Engineer: The target is a thiol-disulfide isomerase or thioredoxin from Salinicoccus.

Target sequence: MDAIRTYNDYKEIIRSHDTVIIKFYADWCPDCSALNHFIRPIMEEYRYMDWYELNRDEIPTAADENDVTGIPGLLIFKKGRKTAHLHPLNAKSPGDVRKFLKENL

Starting minibinder sequence: GLSEKEIEEIIEEIKKRADEMLEEMKKLPPDEEIALRLDFKEGGQQIVLILLRMEGELYLFVFSRDKKLREKVKEERELFPEYNLIVGQ

Analyst: Every structure and binding effect here is a computed prediction, not a measurement.

Engineer: What's the predicted effect of the binder mutations Ile50Tyr/Phe63Met on binding?

Analyst: Negative. In the starting design, Ile50 lies against the target's Pro30 and Ala34, while Phe63, on the next binder strand, covers target Trp28, Pro30 and Ser33. The variant has no reliable bound pose, so its new contacts are unknown. The starting design remains the current lead.

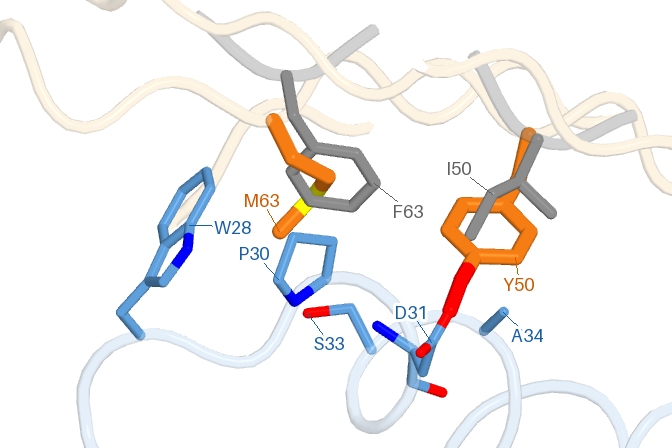
Ile50Tyr/Phe63Met, with old side chains in gray, new ones in orange, and target Trp28, Pro30, Asp31, Ser33 and Ala34 in blue. Dashes in these pictures mark polar contacts in a single prediction; some don't hold up in repeat predictions, and the text doesn't count them.

Engineer: Is the Phe61Asn/Arg65Pro variant predicted to bind less or more avidly than the current lead?

Analyst: Less avidly. Phe61 normally rests on target Ala34 and His37, and Arg65 on target Trp28. The variant cannot be placed with confidence. A small, polar asparagine probably replaces the ring poorly, and proline may distort the binder loop.

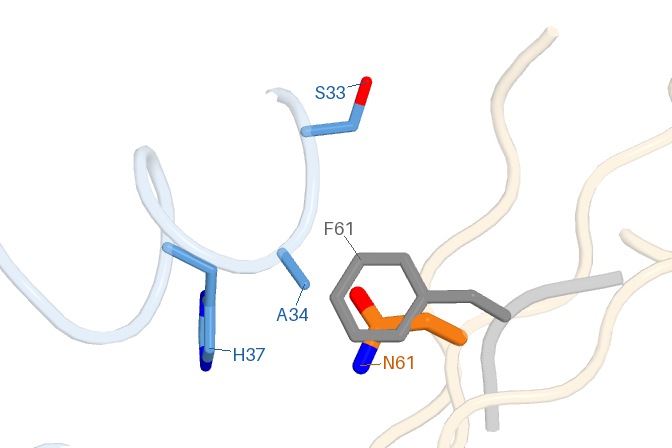
Phe61Asn beside target Ser33, Ala34 and His37.

Engineer: Judge Glu33Tyr/Met54Tyr/Phe63Trp: does modelled binding drop?

Analyst: Yes, it drops sharply, and no convincing complex emerges. Tyrosine cannot keep Glu33's salt bridge to target Arg98. The other mutations add bulk where Met54 meets target Phe38 and Pro41 and where Phe63 meets the target's Trp28 patch, so crowding may compound the lost charge.

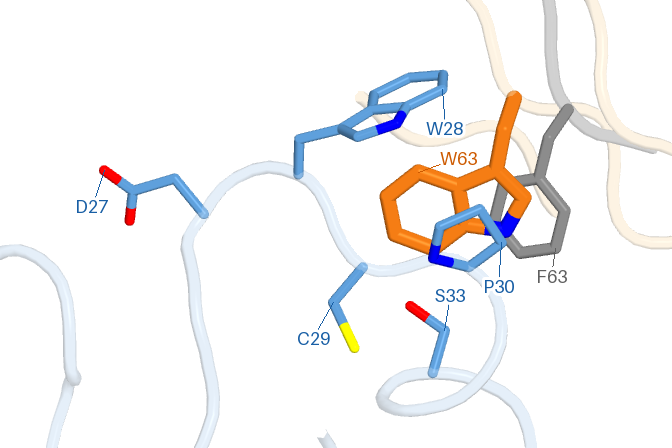
Phe63Trp near target Trp28, Cys29, Pro30 and Ser33.

Engineer: Is complex formation predicted to be favoured or disfavoured by Ala35Ser/Met54Glu?

Analyst: Neither; it is about the same. Ala35 only grazes target Lys92 and Ser93, whereas serine hydrogen-bonds to the Lys92 backbone. Glu54 gives up methionine's packing on target Phe38 and Pro41 and lies against target Pro94. A gain may offset a loss, and neither mutation is kept.

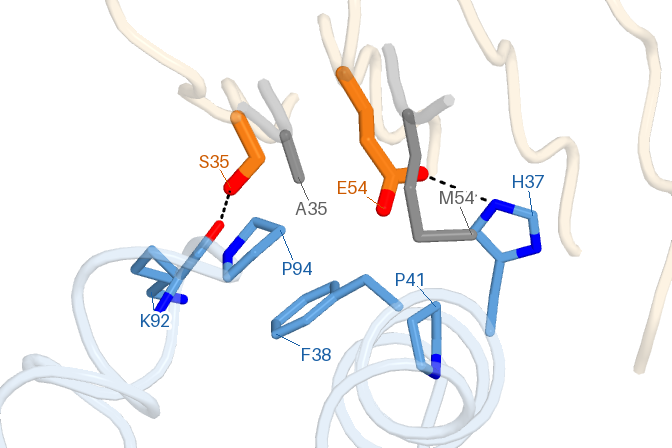
Met54Glu and Ala35Ser with target Phe38, Pro41, Lys92 and Pro94.

Engineer: Does Ile34Thr/Arg65Tyr/Ile86Leu reduce the binder's predicted affinity?

Analyst: No, it seems steady. Tyr65 keeps arginine's packing on target Trp28 and adds a hydrogen bond to it. Leu86 meets target His37 as isoleucine does, and binder position 34 stays at the fringe. The extra bond brings no evident net benefit, so the current lead stands.

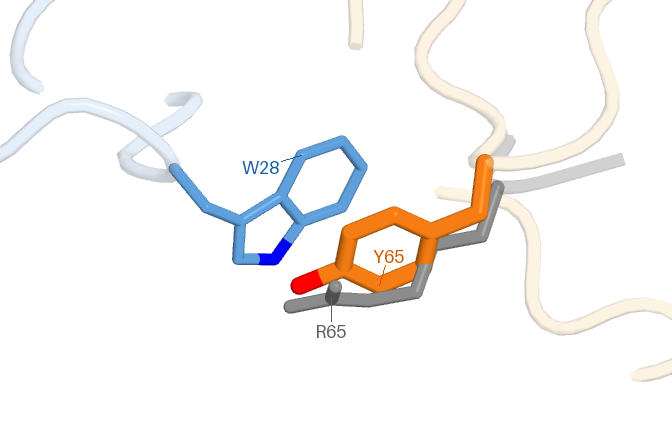
Arg65Tyr next to target Trp28.

Engineer: What's the computed effect of Glu55Asp/Phe61Met/Ile86Met on binding?

Analyst: Neutral. Met61 preserves the contacts with target Ala34 and His37, and Met86 still reaches His37. The shorter Asp55 nearly loses glutamate's contact with target Pro41. The surface around His37 seems to accept flexible nonpolar side chains, but these mutations are not carried forward.

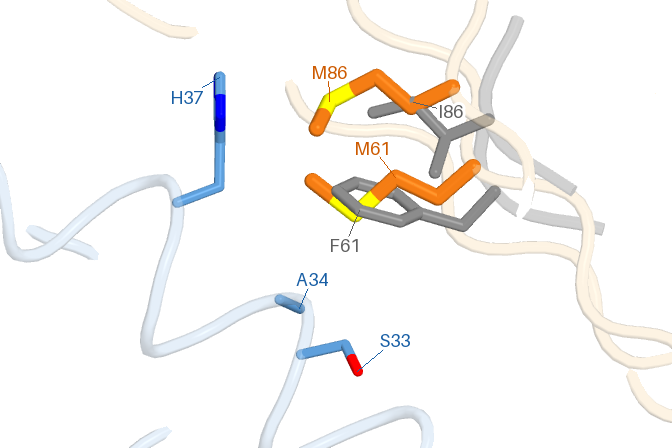
Phe61Met and Ile86Met around target Ser33, Ala34 and His37.

Engineer: Should we expect Ala35Met/Val48Leu to bind less or more avidly than the current lead?

Analyst: About equally avidly, by prediction. Met35 reaches target Phe38 and Lys92 from a site where alanine makes little contact, and Leu48 takes over valine's packing on target Pro30. The contacts don't explain why the added packing gains nothing. The current lead is unchanged.

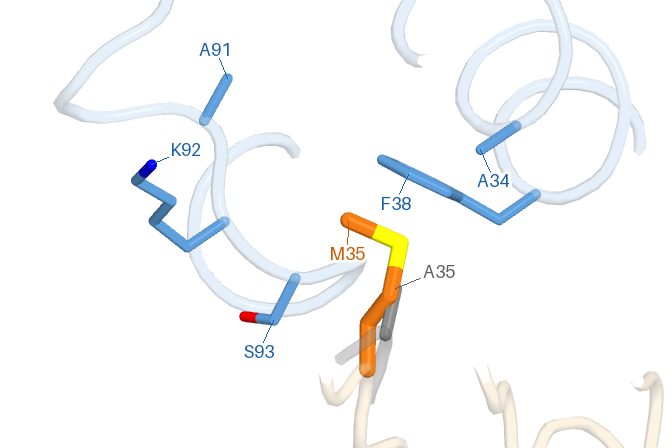
Ala35Met among target Ala34, Phe38, Lys92 and Ser93.

Engineer: Judge Val48Ile/Phe61Asn/Gln89Tyr: does predicted binding drop?

Analyst: Yes, it drops steeply, leaving no trustworthy pose. In the current lead, Val48 touches target Pro30, Phe61 covers target Ala34 and His37, and Gln89 leans on target Trp28. Both designs containing Asn61 fare poorly, which suggests that this site needs nonpolar packing, though neither isolates the mutation.

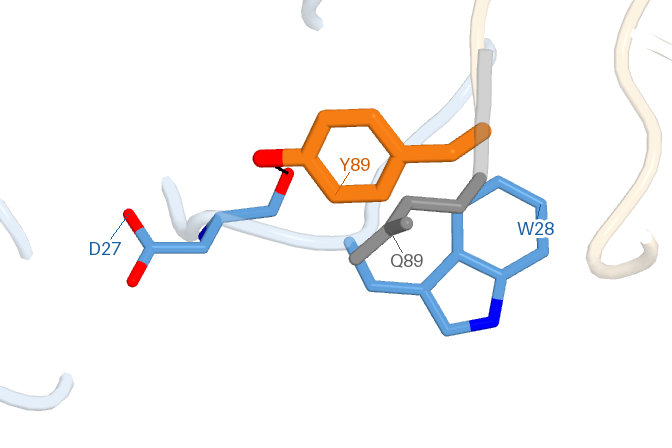
Gln89Tyr beside target Asp27 and Trp28.

Engineer: Is modelled complex formation favoured or disfavoured by Ile50Phe/Met54Val?

Analyst: Disfavoured, and the binder's placement becomes uncertain. Phenylalanine puts a larger, wholly nonpolar ring where isoleucine fits against target Pro30 and Ala34. Valine may be too short to reach target Phe38 and Pro41 as methionine does. Either could be responsible.

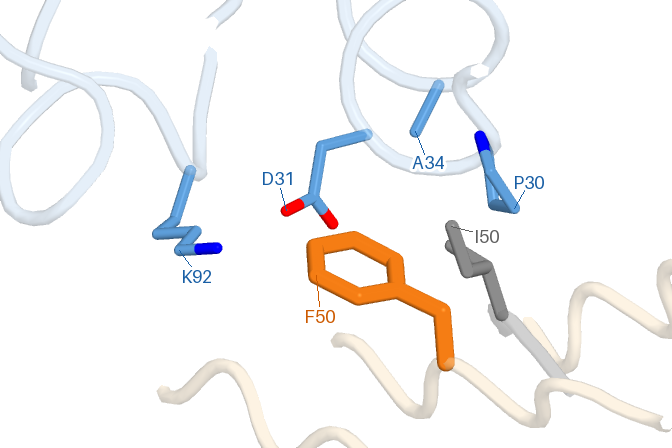
Ile50Phe with target Pro30, Asp31, Ala34 and Lys92.

Engineer: Does Leu52Met/Phe61Tyr/Ile86Val reduce the computed affinity?

Analyst: Yes, it seems to decrease. The original residues all lie along a target helix: Leu52 on its Phe38, Phe61 on its Ala34 and His37, and Ile86 on His37. Reshaping them together may spoil the fit, but there is no dependable pose to show how.

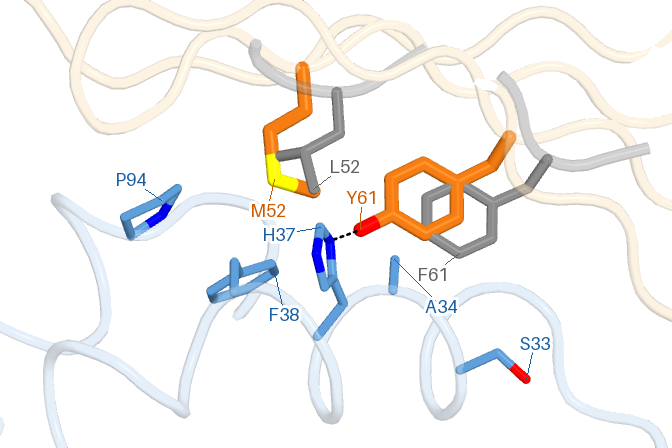
Phe61Tyr and Leu52Met near target Ala34, His37, Phe38 and Pro94.

Engineer: What's the predicted effect of Glu33Asp/Ala35Phe/Met54Tyr on binding?

Analyst: Negative, with no well-defined complex. Aspartate keeps Glu33's charge but may fall short of target Arg98. The new rings may also crowd the area where Ala35 skims target Lys92 and Ser93 and Met54 rests on target Phe38 and Pro41.

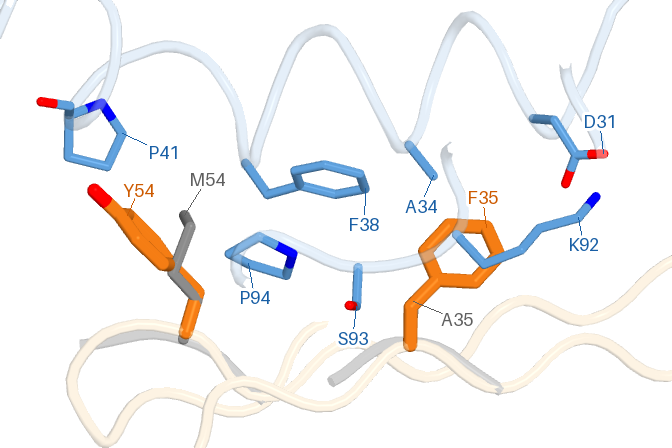
Met54Tyr and Ala35Phe laid onto the earlier design's pose, with target Phe38, Pro41, Lys92, Ser93 and Pro94.

Engineer: Is Met54Glu/Arg65Val/Gln89Thr expected to bind less or more avidly than the current lead?

Analyst: Less avidly, and its pose is unresolved. Arg65 and Gln89 both lie against target Trp28, and shorter side chains may leave that ring exposed. Glu54 is tolerated alongside Ser35, so I cannot simply blame the loss of methionine's packing.

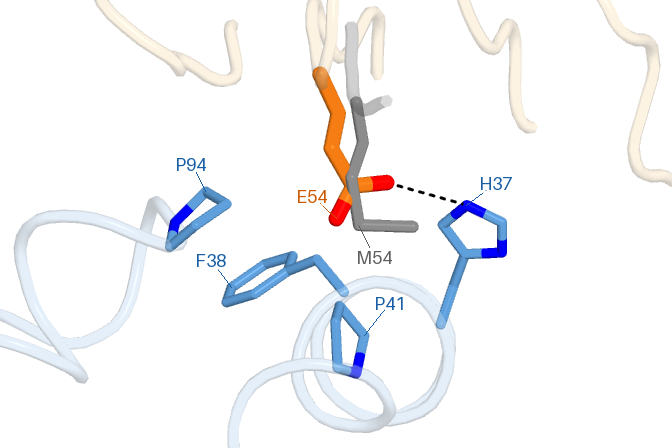
Met54Glu beside target His37, Phe38, Pro41 and Pro94.

Engineer: Judge Ile50Tyr/Phe61Met: does modelled binding drop?

Analyst: No, it climbs, and this design becomes the current lead. Ile50 packs against target Pro30 and Ala34; Tyr50 keeps Ala34, and both touches and hydrogen-bonds to target Asp31. Met61 retains target Ala34 and His37. Elsewhere, binder Phe63 gains contact with Ala34, and the binder's Gln89 backbone hydrogen-bonds to target Trp28.

Tyr50 fares worse when paired with Phe63Met, so its surroundings matter. It may need the Phe63 ring in place, a flexible Met61 to make room, or both.

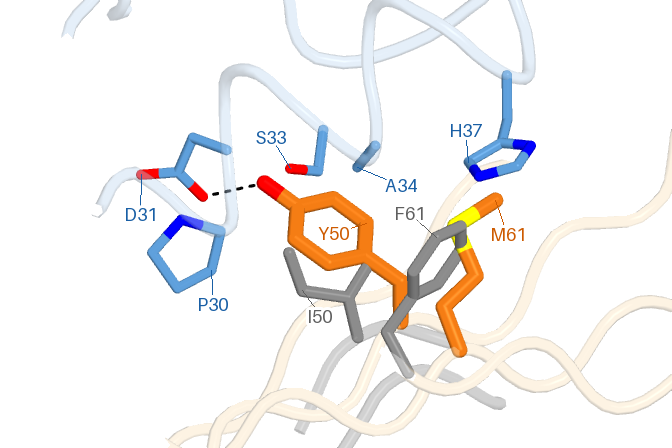
Ile50Tyr/Phe61Met with target Pro30, Asp31, Ser33, Ala34 and His37.

Engineer: Is predicted complex formation favoured or disfavoured by Tyr50Arg/Ile86Leu?

Analyst: Strongly disfavoured. Arg50 trades tyrosine's hydrogen bond to target Asp31 for a salt bridge, keeps target Ala34 and bonds to the target's Lys92 backbone. Leu86 still meets target His37. However, binder Glu33 loses its salt bridge to target Arg98, engaging target Ser93 and Gly95 instead, and binder Met54 leaves target Phe38 and Pro41. An attractive local charge pair seems to come at the expense of the wider interface, so Tyr50 and Ile86 stay.

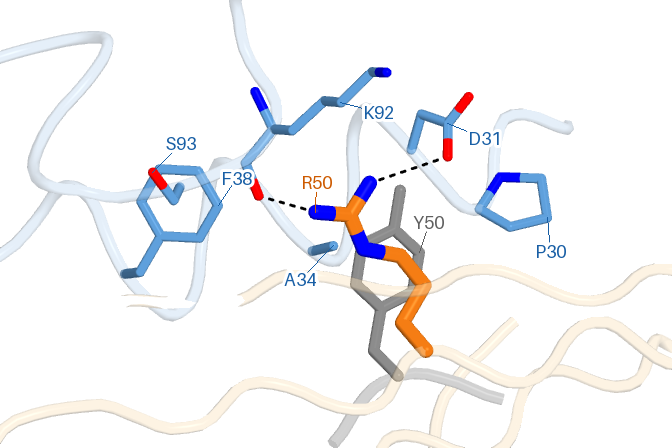
Tyr50Arg among target Asp31, Ala34, Phe38 and Lys92.

Engineer: Does Glu42Gln/Gln45Glu/Met54Gln reduce the predicted affinity?

Analyst: No, it seems to increase. In the current lead, Met54 touches target Phe38, Pro41 and Pro94. Gln54 keeps the first two and adds a hydrogen bond to the Phe38 backbone, offering similar reach with a polar tip. That is a plausible cause, although binder positions 42 and 45, which make no lasting target contact before or after, could act indirectly. All three mutations join the current lead.

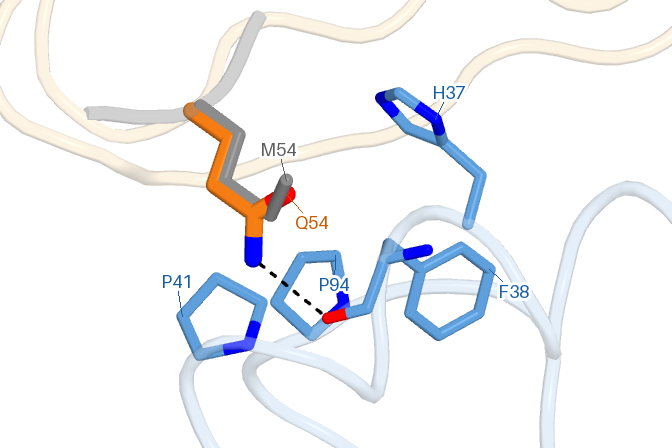
Met54Gln beside target His37, Phe38, Pro41 and Pro94.

Engineer: What's the computed effect of Glu12Lys/Pro81Gly/Tyr83Phe on binding?

Analyst: Neutral. Position 12 is in the binder's first helix, and 81 and 83 are loop positions. Neither the old nor the new residues engage the target consistently, which fits the outcome. None is kept.

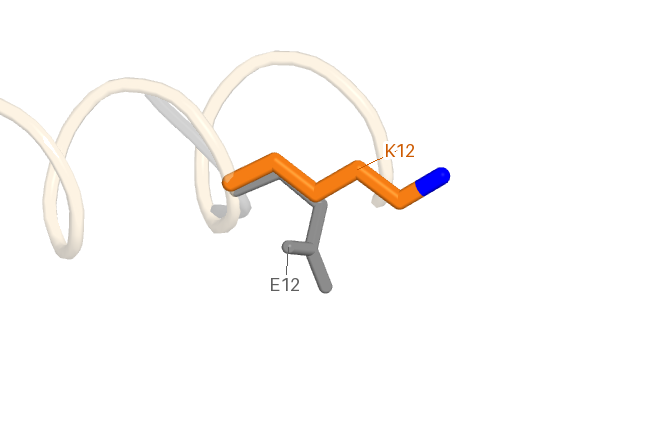
Glu12Lys, with no target residue close enough to be drawn.

Engineer: Is Glu33Asp/Tyr50Leu predicted to bind less or more avidly than the current lead?

Analyst: Far less avidly, with no credible bound arrangement. Leucine cannot supply Tyr50's hydrogen bond to target Asp31, and shortening Glu33 may weaken its contacts with target Pro94 and Arg98. Two polar anchors are probably disturbed at once, and their shares cannot be separated.

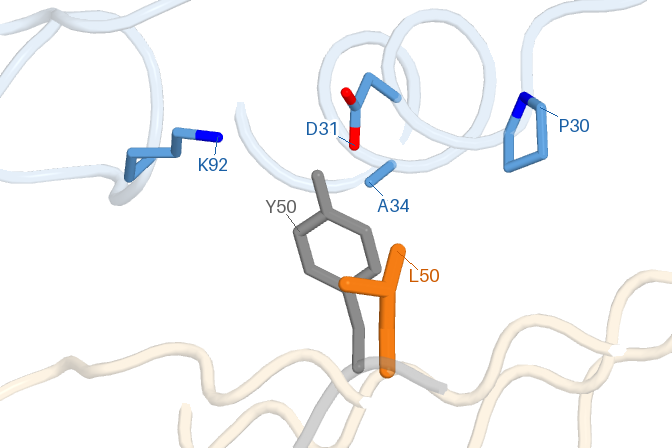
Tyr50Leu with target Pro30, Asp31, Ala34 and Lys92.

Engineer: Judge Ala35Leu/Gln54Tyr/Met61Phe: does modelled binding drop?

Analyst: Yes, it drops a long way. Tyr54 touches target Pro41 and Pro94 but loses glutamine's packing and backbone hydrogen bond at target Phe38. Leu35 meets target Lys92 where alanine meets Ser93, and Phe61 keeps target Ala34 and His37. Although binder Tyr50 gains a bond to the target's Asp31 backbone, binder Leu52 and Glu55 lose Phe38 and Pro41, respectively. The added bulk may lift the binder off that end of the helix.

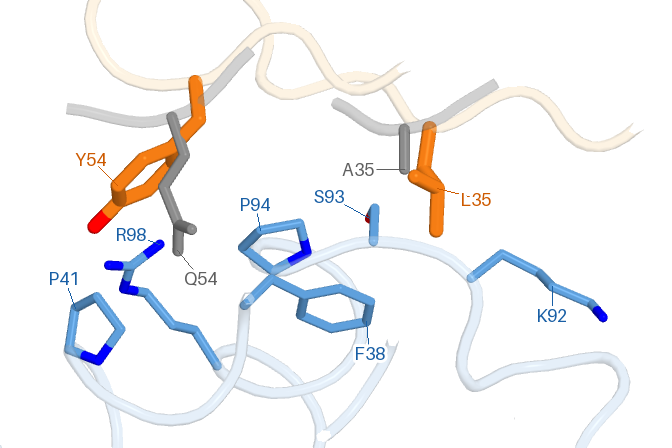
Gln54Tyr and Ala35Leu near target Phe38, Pro41, Lys92, Ser93 and Pro94.

Engineer: Which design comes out best overall?

Analyst: The one carrying Glu42Gln/Gln45Glu/Ile50Tyr/Met54Gln/Phe61Met. It is predicted to bind far better than the starting design, with a confidently modelled interface.

Final sequence: GLSEKEIEEIIEEIKKRADEMLEEMKKLPPDEEIALRLDFKQGGEQIVLYLLRQEGELYLMVFSRDKKLREKVKEERELFPEYNLIVGQ

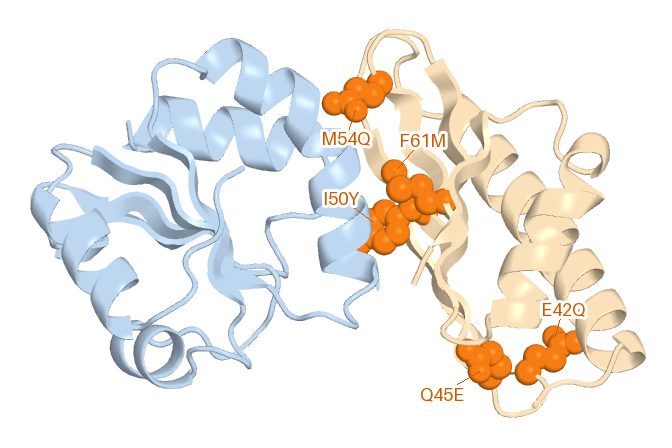
The whole final complex, with the target in pale blue, the binder in pale orange and side chains that differ from the start as orange spheres.

Engineer: What does this target want from a binder?

Analyst: The predictions favour binder strands that lay a mostly nonpolar face along the target's Pro30 to Pro41 stretch. Binder Val48 and Phe63 cover Pro30, with Phe63 also on target Ser33 and Ala34. Binder Tyr59, Met61 and Ile86 surround target His37, and binder Leu52 meets target Phe38 and Pro94. From the binder's loops, Arg65 and Gln89 lie against target Trp28, and Glu55 against target Pro41.

They also favour polar groups with suitable reach. On the binder, that means Glu33 for target Arg98, Arg37 and Tyr50 for target Asp31, and Gln54 for the target's Phe38 backbone. Tyr50 does well in the company of Met61 and Phe63.

Designs with binder Tyr54, Asn61 or Asp33, a replacement for Phe63, or arginine, leucine or phenylalanine at position 50 are all predicted to bind worse. Each comes with other mutations, so these are cautions, not isolated effects. Above all, the predictions favour adding a contact only when the Arg98 salt bridge and the packing on target Phe38 and Pro41 survive it.